Student: What surface does this binder cover on its target, the molybdopterin synthase catalytic subunit?

Tutor: It lies across a patch of helix, strand and loop, where aromatic and other nonpolar side chains sit among charged ones. All the structures and binding outcomes we discuss are computational predictions, not measured results.

Student: The target sequence is: MDFVRLSKDKLCVESIYNMVCSAEFGAVSLFVGTTRDNFEGKTVTKLEYEAYEQMAVKSLQKICHDIRGKFDVGNIAIFHRLGDVPIKEASVIIAISAVHRASALKAVPYAIDSLKADVPIWKKEIYEDGYQSEWKENSECMWSTKNK

The starting minibinder, our first baseline, is: MSEAQRAVERLAKEFGASRRNLTLMKHILFLLRKEDYDLFEDGIKEIEYELRRAGKERLLRRFMEVLKEEYREVKRRRR

A model of the two together, with the target as the first chain:
């Protein structure tokens, strides 16, 4: 079962973990992307995220389909926060269950790499002196100028 | 960056497109090059809606010309 969501609410690791758990699976692998307080030598106070939400959800659903074609996994959850994400808080949580740990452990890096490359979600850094970066695609995004 | 991406950025500057619309236009180019036509069509519907609401129908028309040329390039490379 695939659980895909964009939410302006704070993400809860425990609830997302519980969504992918099942008696038939022996492993859950997690990735939690959090806001750091630094970028290129400047102090960051938060990140701000936007998306084309219906397109982003469809892109995330396609990533879940691709994962199932490559890895023997149970349930997949991919949750991304929109709006303001303060330091230490999660912008993204990926949880993947499987019968065996190897599939769960390998699928999670694939999922986050694919998300950053393919999904129309973009962010802005907010710095402590009121300076704001411009809105930008993920640096790993295949549809940006860095992806040829 | 590709010639198509440069053309989209030039059009966005010329017509004063929002950052949000520029990002979607660039993503639509990506979907076309990836040949993800299902999501490409969704992107087209979205940008048509937003540009028409903003009164930027000429930008939309110019962007569609860029997409037609990129489509020809995508098809040429597959042969």
């Amino acid at each position: 079962m695939d659980f895909v969501r964009l939410s302006k609410d704070k993400l809860c690791v425990e609830s997302i973990y519980n969504m992918v758990c099942s008696a038939e699976f022996g492993a859950v692998s997690l990735f939690v992307g959090t806001t750091r307080d630094n970028f290129e030598g400047k102090t960051v106070t938060k990140l701000e995220y936007e998306a084309y939400e219906q397109m982003a959800v469809k892109s995330l659903q396609k990533i879940c389909h691709d994962i199932r074609g490559k890895f023997d996994v149970g349930n997949i959850a991919i949750f991304h926060r929109l709006g303001d994400v303060p330091i230490k808080e999660a912008s993204v949580i990926i949880a993947i269950s499987a019968v065996h740990r190897a599939s769960a452990l390998k699928a999670v890096p694939y999922a986050i790499d694919s998300l950053k490359a393919d999904v129309p979600i973009w962010k802005k850094e907010i710095y402590e002196d009121g300076y704001q970066s411009e809105w930008k695609e993920n640096s790993e995004c295949m549809w940006s100028t860095k992806n040829k | 960056m590709s010639e198509a991406q440069r053309a989209v950025e030039r059009l966005a500057k010329e017509f004063g497109a929002s950052r949000r619309n520029l990002t979607l236009m660039k993503h639509i180019l990506f979907l076309l090059r990836k040949e993800d036509y299902d999501l490409f069509e969704d992107g087209i519907k979205e940008i048509e809606y937003e540009l028409r609401r903003a009164g930027k129908e000429r930008l939309l028309r110019r962007f569609m010309e860029v997409l037609k040329e990129e489509y020809r390039e995508v098809k040429r490379r597959r042969r």

After Leu24Ile, how well does it bind?

Tutor: Probably far less well than before. Leu24, on the binder's second helix, rests against target Tyr52 and Met55, and with isoleucine the model cannot place the binder reliably. Isoleucine is just as nonpolar but branches closer to the backbone, so shape seems to matter here.

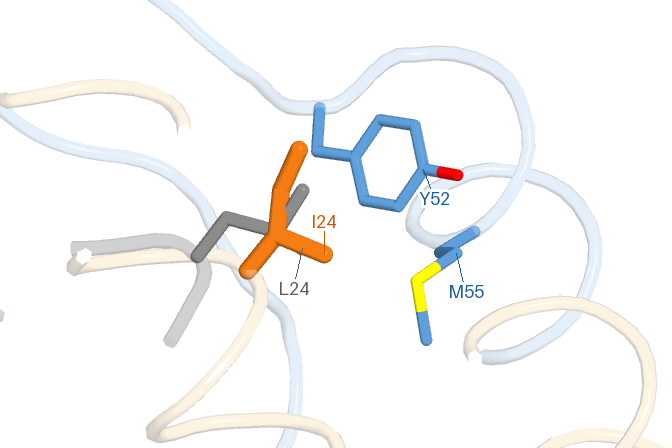
Leu24Ile beside target Tyr52 and Met55, with the old side chain in gray, the new one in orange and target residues in blue. Throughout, dashed lines are the polar contacts of just the one model drawn; the text counts only contacts that most of the models share.

Student: Would Phe30Leu bind better or worse than the baseline?

Tutor: Worse, by prediction. Phe30, on the same helix, lies against target Asp118, Met142 and Trp143. The leucine variant has no dependable binding position, perhaps because a smaller side chain cannot replace the ring's broad face.

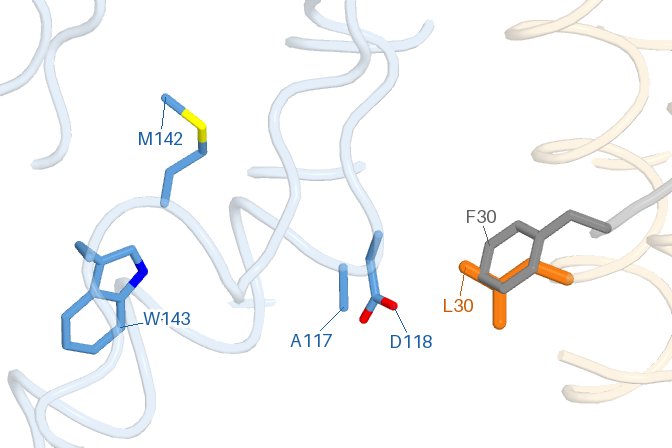
Phe30Leu with target Asp118, Met142 and Trp143.

Student: Briefly, what does Asp36Trp do to binding?

Tutor: It is predicted to impair it. Asp36, in the loop between the binder's second and third helices, forms a salt bridge with target Lys62. Tryptophan is bulky and has no charge to offer the lysine, which may be why the complex becomes uncertain.

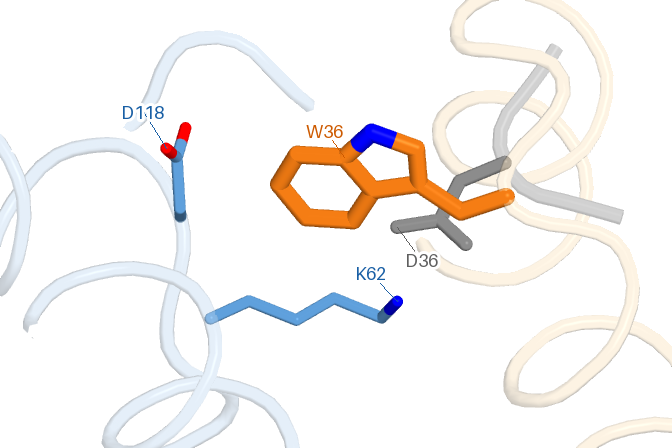
Asp36Trp with target Lys62 and Asp118.

Student: Is Lys26His a help, a hindrance or neither?

Tutor: Neither, really, in the model. This position on the binder's second helix trades a salt bridge with target Glu137 for contact with target Thr145, and binder Gln5 loses its hydrogen bond to the backbone of target Trp143. Neither lost bond looks essential, and the baseline keeps its lysine.

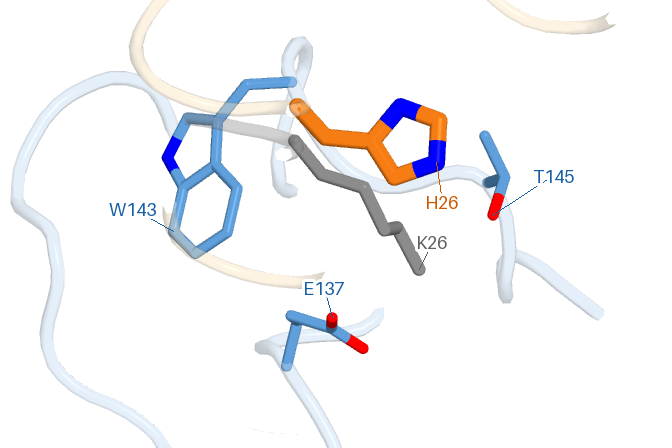
Lys26His with target Glu137, Trp143 and Thr145.

Student: How well does the binder do after Leu39Phe?

Tutor: It probably binds far less well. Leu39, on its third helix, nestles against target Lys58, Ser59 and Lys62, where the lysines' carbon chains can offer a nonpolar surface. Phenylalanine yields no trustworthy arrangement, so the ring may be too large for that spot.

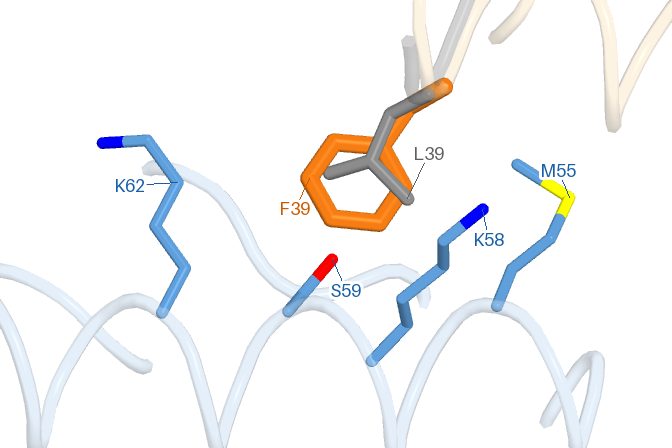
Leu39Phe with target Met55, Lys58, Ser59 and Lys62.

Student: Would Gln5Arg bind better or worse than the baseline?

Tutor: Neither; the prediction is about the same. On the binder's first helix, Gln5 hydrogen-bonds to the backbone of target Trp143, whereas arginine leans on target Thr145. The position appears tolerant, and Gln5 stays.

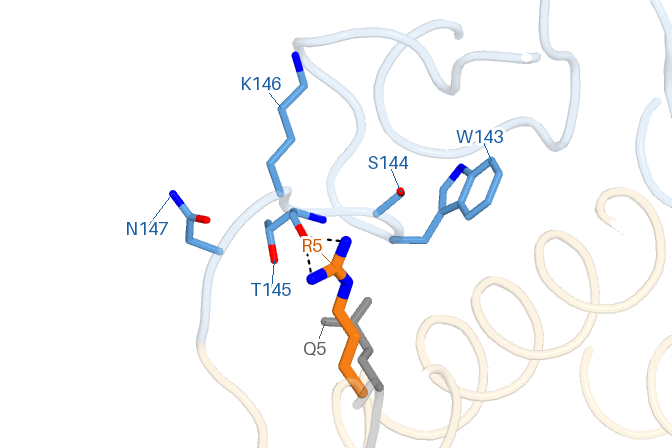
Gln5Arg with target Trp143, Ser144 and Thr145.

Student: And the effect of Leu39Gln on binding?

Tutor: A severe impairment is expected. Leucine's fit against target Lys58, Ser59 and Lys62 again gives way to an uncertain complex. Glutamine is near leucine in size but polar. Taken with phenylalanine, that suggests the site needs both nonpolar character and a suitable shape.

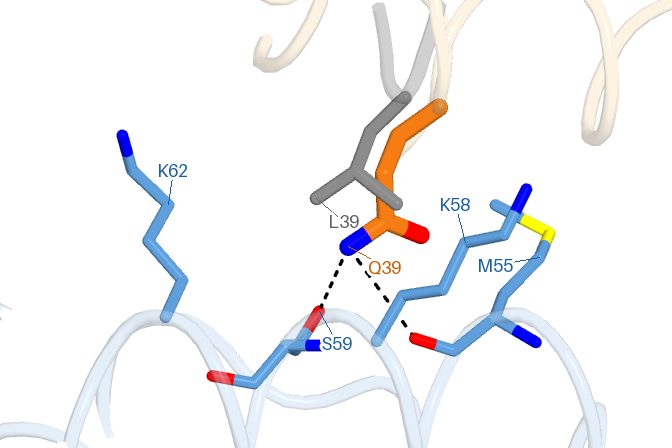
Leu39Gln with target Met55, Lys58, Ser59 and Lys62.

Student: What is your verdict on Asp36Ala?

Tutor: A major predicted hindrance. Alanine cannot make the loop's salt bridge to target Lys62, and the model finds no convincing placement. Since a small replacement and a large one both fare poorly, the missing charge is a likelier cause than bulk.

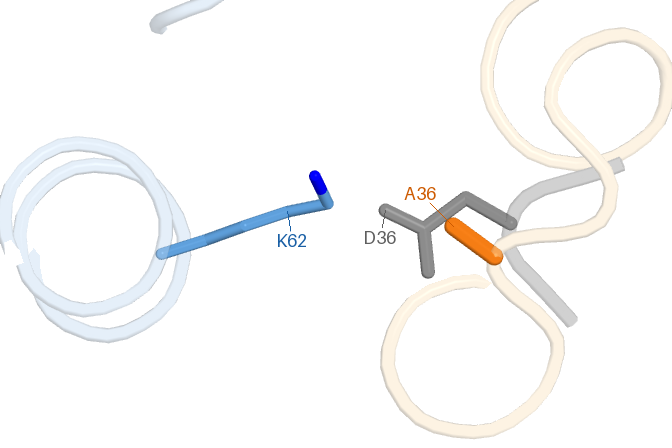
Asp36Ala with target Lys62.

Student: After Glu50Ala in the binder, how well does it bind?

Tutor: Probably much less well. Binder Glu50, on the third helix, lies against target Tyr52 and hydrogen-bonds to it. Alanine has neither the reach nor the polar tip, which may explain why no reliable complex emerges.

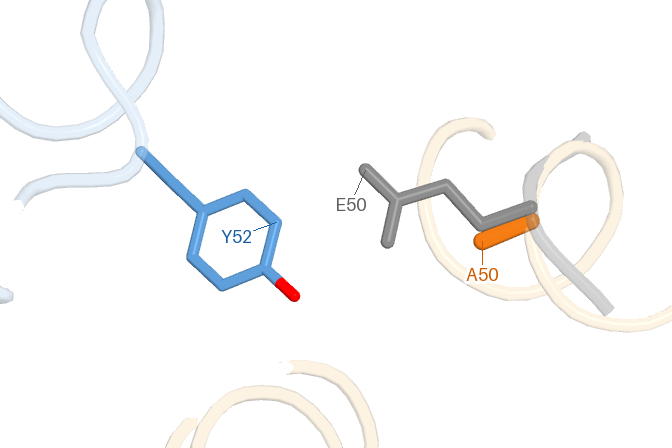
Binder Glu50Ala with target Tyr52.

Student: Would Glu46Arg come out above or below the baseline?

Tutor: Below it in predicted binding. Binder Glu46, a turn earlier on that helix, also touches target Tyr52. With arginine the binder's position is in doubt. The greater length or reversed charge could be responsible, but the contacts do not say which.

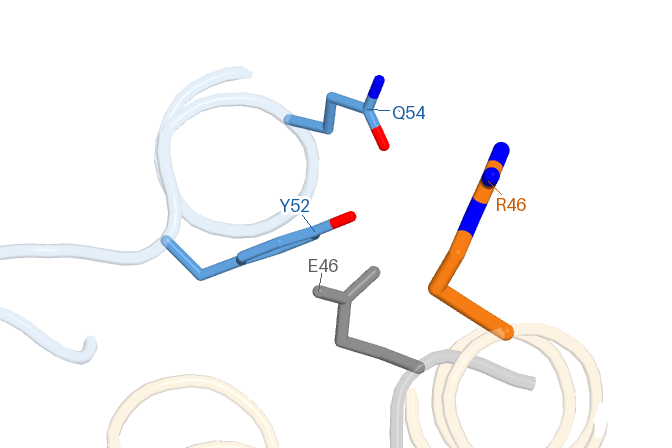
Glu46Arg with target Tyr52 and Gln54.

Student: In short, Thr23Leu and binding?

Tutor: The model says it improves it. Thr23, on the binder's second helix, touches target Trp122 and Trp143. Leucine keeps only Trp122, and binder Arg19 loses its salt bridge to target Glu134. Those losses do not explain a gain, though leucine may suit the tryptophan's nonpolar face better and is generally more comfortable in a helix. Thr23Leu joins the baseline.

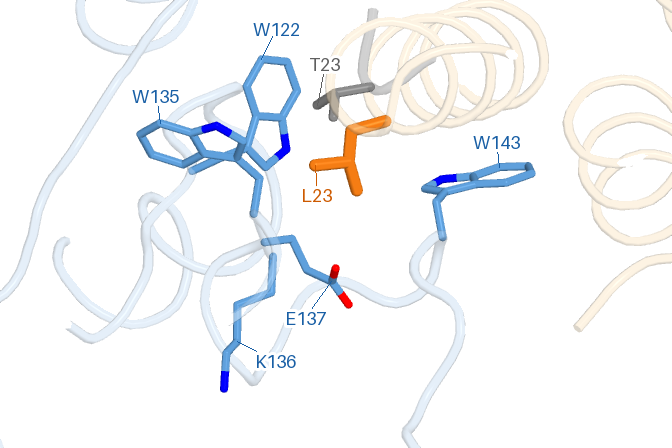
Thr23Leu with target Trp122, Trp135 and Trp143.

Student: On this new baseline, does Asp36Ala help, hinder or do neither?

Tutor: It hinders predicted binding, though less drastically than before. The salt bridge to target Lys62 goes, alanine finds no lasting partner, and binder Phe30 loses touch with target Trp143. The aspartate seems useful in both backgrounds, and it stays.

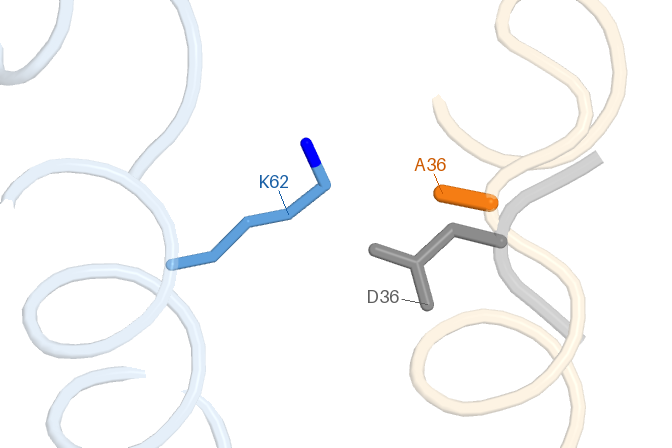
Asp36Ala with target Lys62.

Student: How well does the binder bind once its Glu50 is mutated, as Glu50Tyr?

Tutor: Probably far less well. The new ring still touches target Tyr52, but the hydrogen bond is gone, and binder Glu46 loses its own contact with that residue. Together with the alanine result, this suggests that glutamate's polar end matters and that contact alone is no substitute.

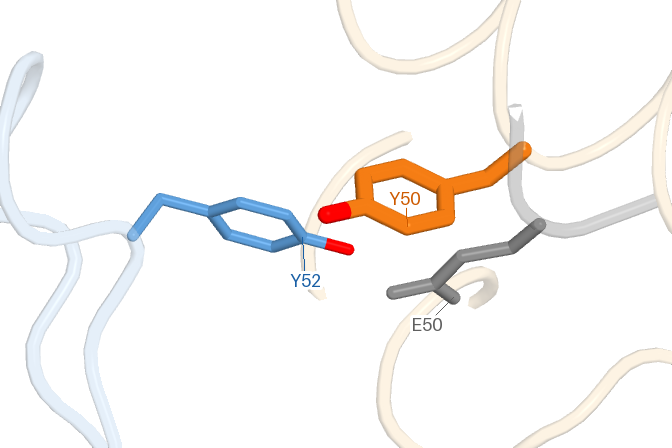
Binder Glu50Tyr with target Tyr52.

Student: Would Arg20Glu bind better or worse than the baseline?

Tutor: Far better, according to the prediction. In the baseline, Arg20 on the second helix lies against target Tyr52 and Glu50, forming a salt bridge with the latter. Glutamate only grazes Tyr52, and the binder shifts. Binder Arg19 leaves target Trp135 and takes over the bridge to target Glu50. Binder Leu23 gains target Glu50 and Ala51, while binder Leu24 loses target Met55. The benefit seems to come from this reseating more than from any contact of the new glutamate. Arg20Glu is carried forward.

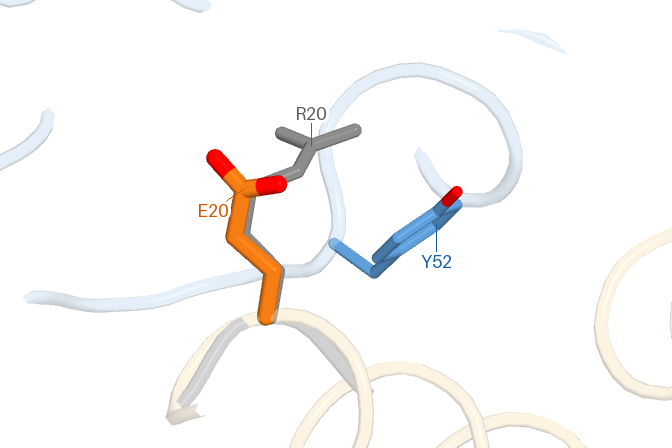
Arg20Glu with target Tyr52, the old binder laid onto the new pose.

Student: Briefly, what does His27Thr do to binding?

Tutor: It is expected to improve it. His27, midway along the binder's second helix, now touches target Met55, Ala56 and Pro120 and hydrogen-bonds to target Ser59. Threonine keeps just Met55 and Pro120. Nearby, binder Phe30 gains target Val119 and Trp122, and binder Lys26 pairs with target Glu50. In exchange, binder Leu23 loses target Ala51 and Trp122, and binder Lys34 loses its bridge to target Asp118. A smaller side chain may let its neighbors settle more favorably. His27Thr enters the baseline.

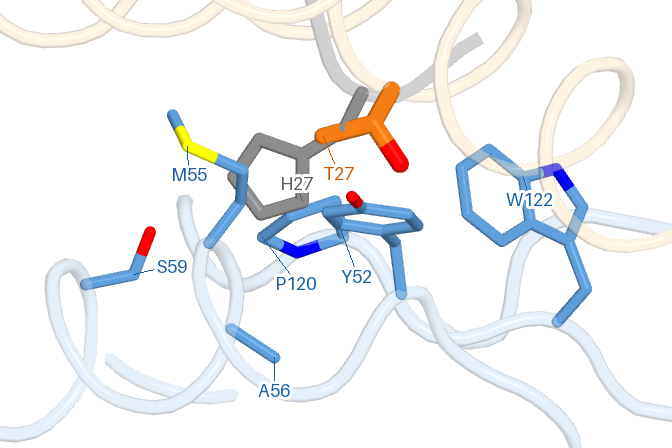
His27Thr with target Met55, Ala56, Ser59 and Pro120.

Student: And your verdict on Thr27Phe?

Tutor: A large hindrance, as modelled. The ring retains target Met55 and Pro120 and adds Trp143, but the binder moves. Its Arg19 turns to target Trp135 and Glu137, and its Arg19, Leu23 and Lys26 all lose target Glu50. With threonine ahead of both histidine and phenylalanine, this position appears to favor a compact residue. Thr27 stays.

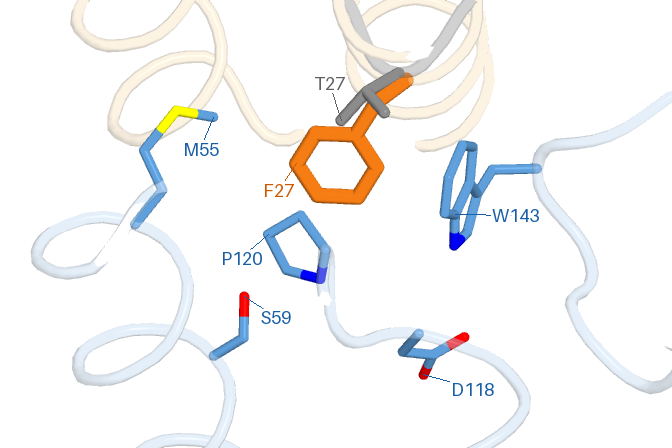
Thr27Phe with target Met55, Pro120 and Trp143, the old binder laid onto the new pose.

Student: After Asp42Glu, how well does the binder bind?

Tutor: Probably about as well as before. Asp42, on its third helix, touches target Met55 and forms a salt bridge with target Lys58. The longer glutamate keeps the bridge but loses Met55, and binder Lys26 no longer pairs with target Glu50. Either acid seems to serve, and the baseline retains aspartate.

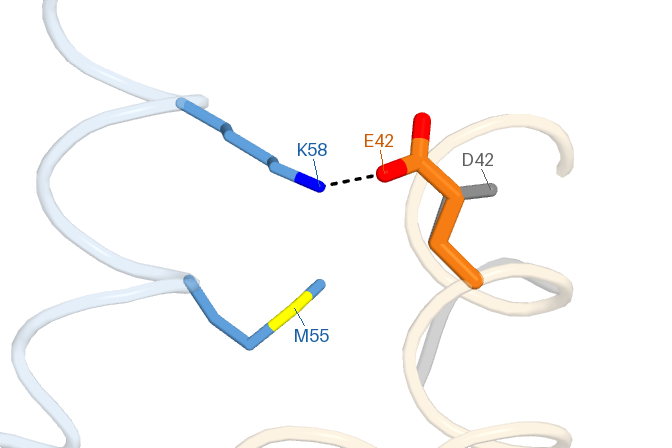
Asp42Glu with target Met55 and Lys58.

Student: Would Gln5Gly bind better or worse than the baseline?

Tutor: Neither; predicted binding is about the same. By now binder Gln5 only brushes target Trp122 and Glu137, and glycine makes no persistent contact. As with arginine, the result suggests this position contributes little, and the baseline is unchanged.

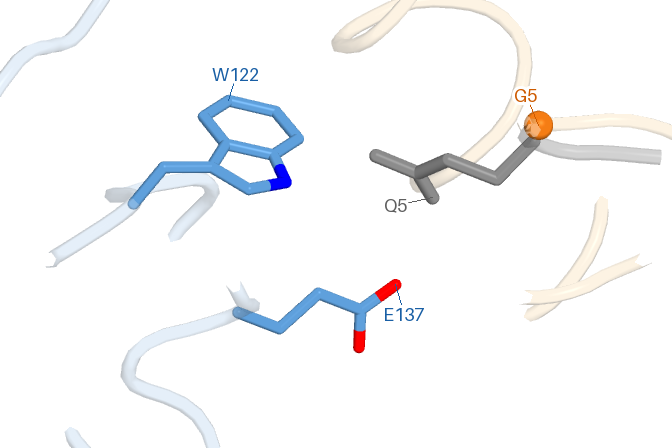
Gln5Gly with target Trp122 and Glu137.

Student: Which design comes out best overall?

Tutor: The one carrying Arg20Glu, Thr23Leu and His27Thr. It is predicted to bind far better than the start, and the model is confident of its interface. Its sequence is: MSEAQRAVERLAKEFGASRENLLLMKTILFLLRKEDYDLFEDGIKEIEYELRRAGKERLLRRFMEVLKEEYREVKRRRR

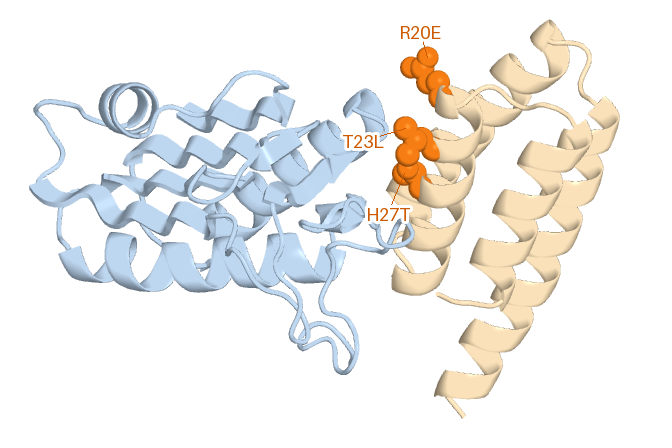
The whole final complex, with the target in pale blue, the binder in pale orange and the side chains that differ from the start as orange spheres.

Student: So what does this target want from a binder?

Tutor: The predictions favor well-fitted nonpolar side chains flanked by charge pairs. On the binder's second helix, that means leucines at 23 and 24 against target Tyr52, a compact Thr27 against target Met55 and Pro120, and the ring of Phe30 over target Asp118, Val119, Pro120 and Trp122. Glutamate is favored over arginine at binder position 20, with binder Arg19 and Lys26 pairing with target Glu50, although Lys26's bridge appears dispensable.

In the binder's loop and third helix, they favor Asp36 opposite target Lys62, Leu39 against target Lys58 and Ser59, and either acid at 42 for target Lys58. Binder Glu46 hydrogen-bonds to target Tyr52 and is worth keeping. So is binder Glu50, since both replacements fare badly, even though it is not among the final contacts. Binder position 5 looks forgiving.

They argue against isoleucine at binder position 24, a bulky ring at 27 or 39, a polar residue at 39, leucine in place of Phe30, and loss of the acids at 36, 46 or 50. Several of these preferences come only from the starting design, and extra contact alone does not assure better predicted binding.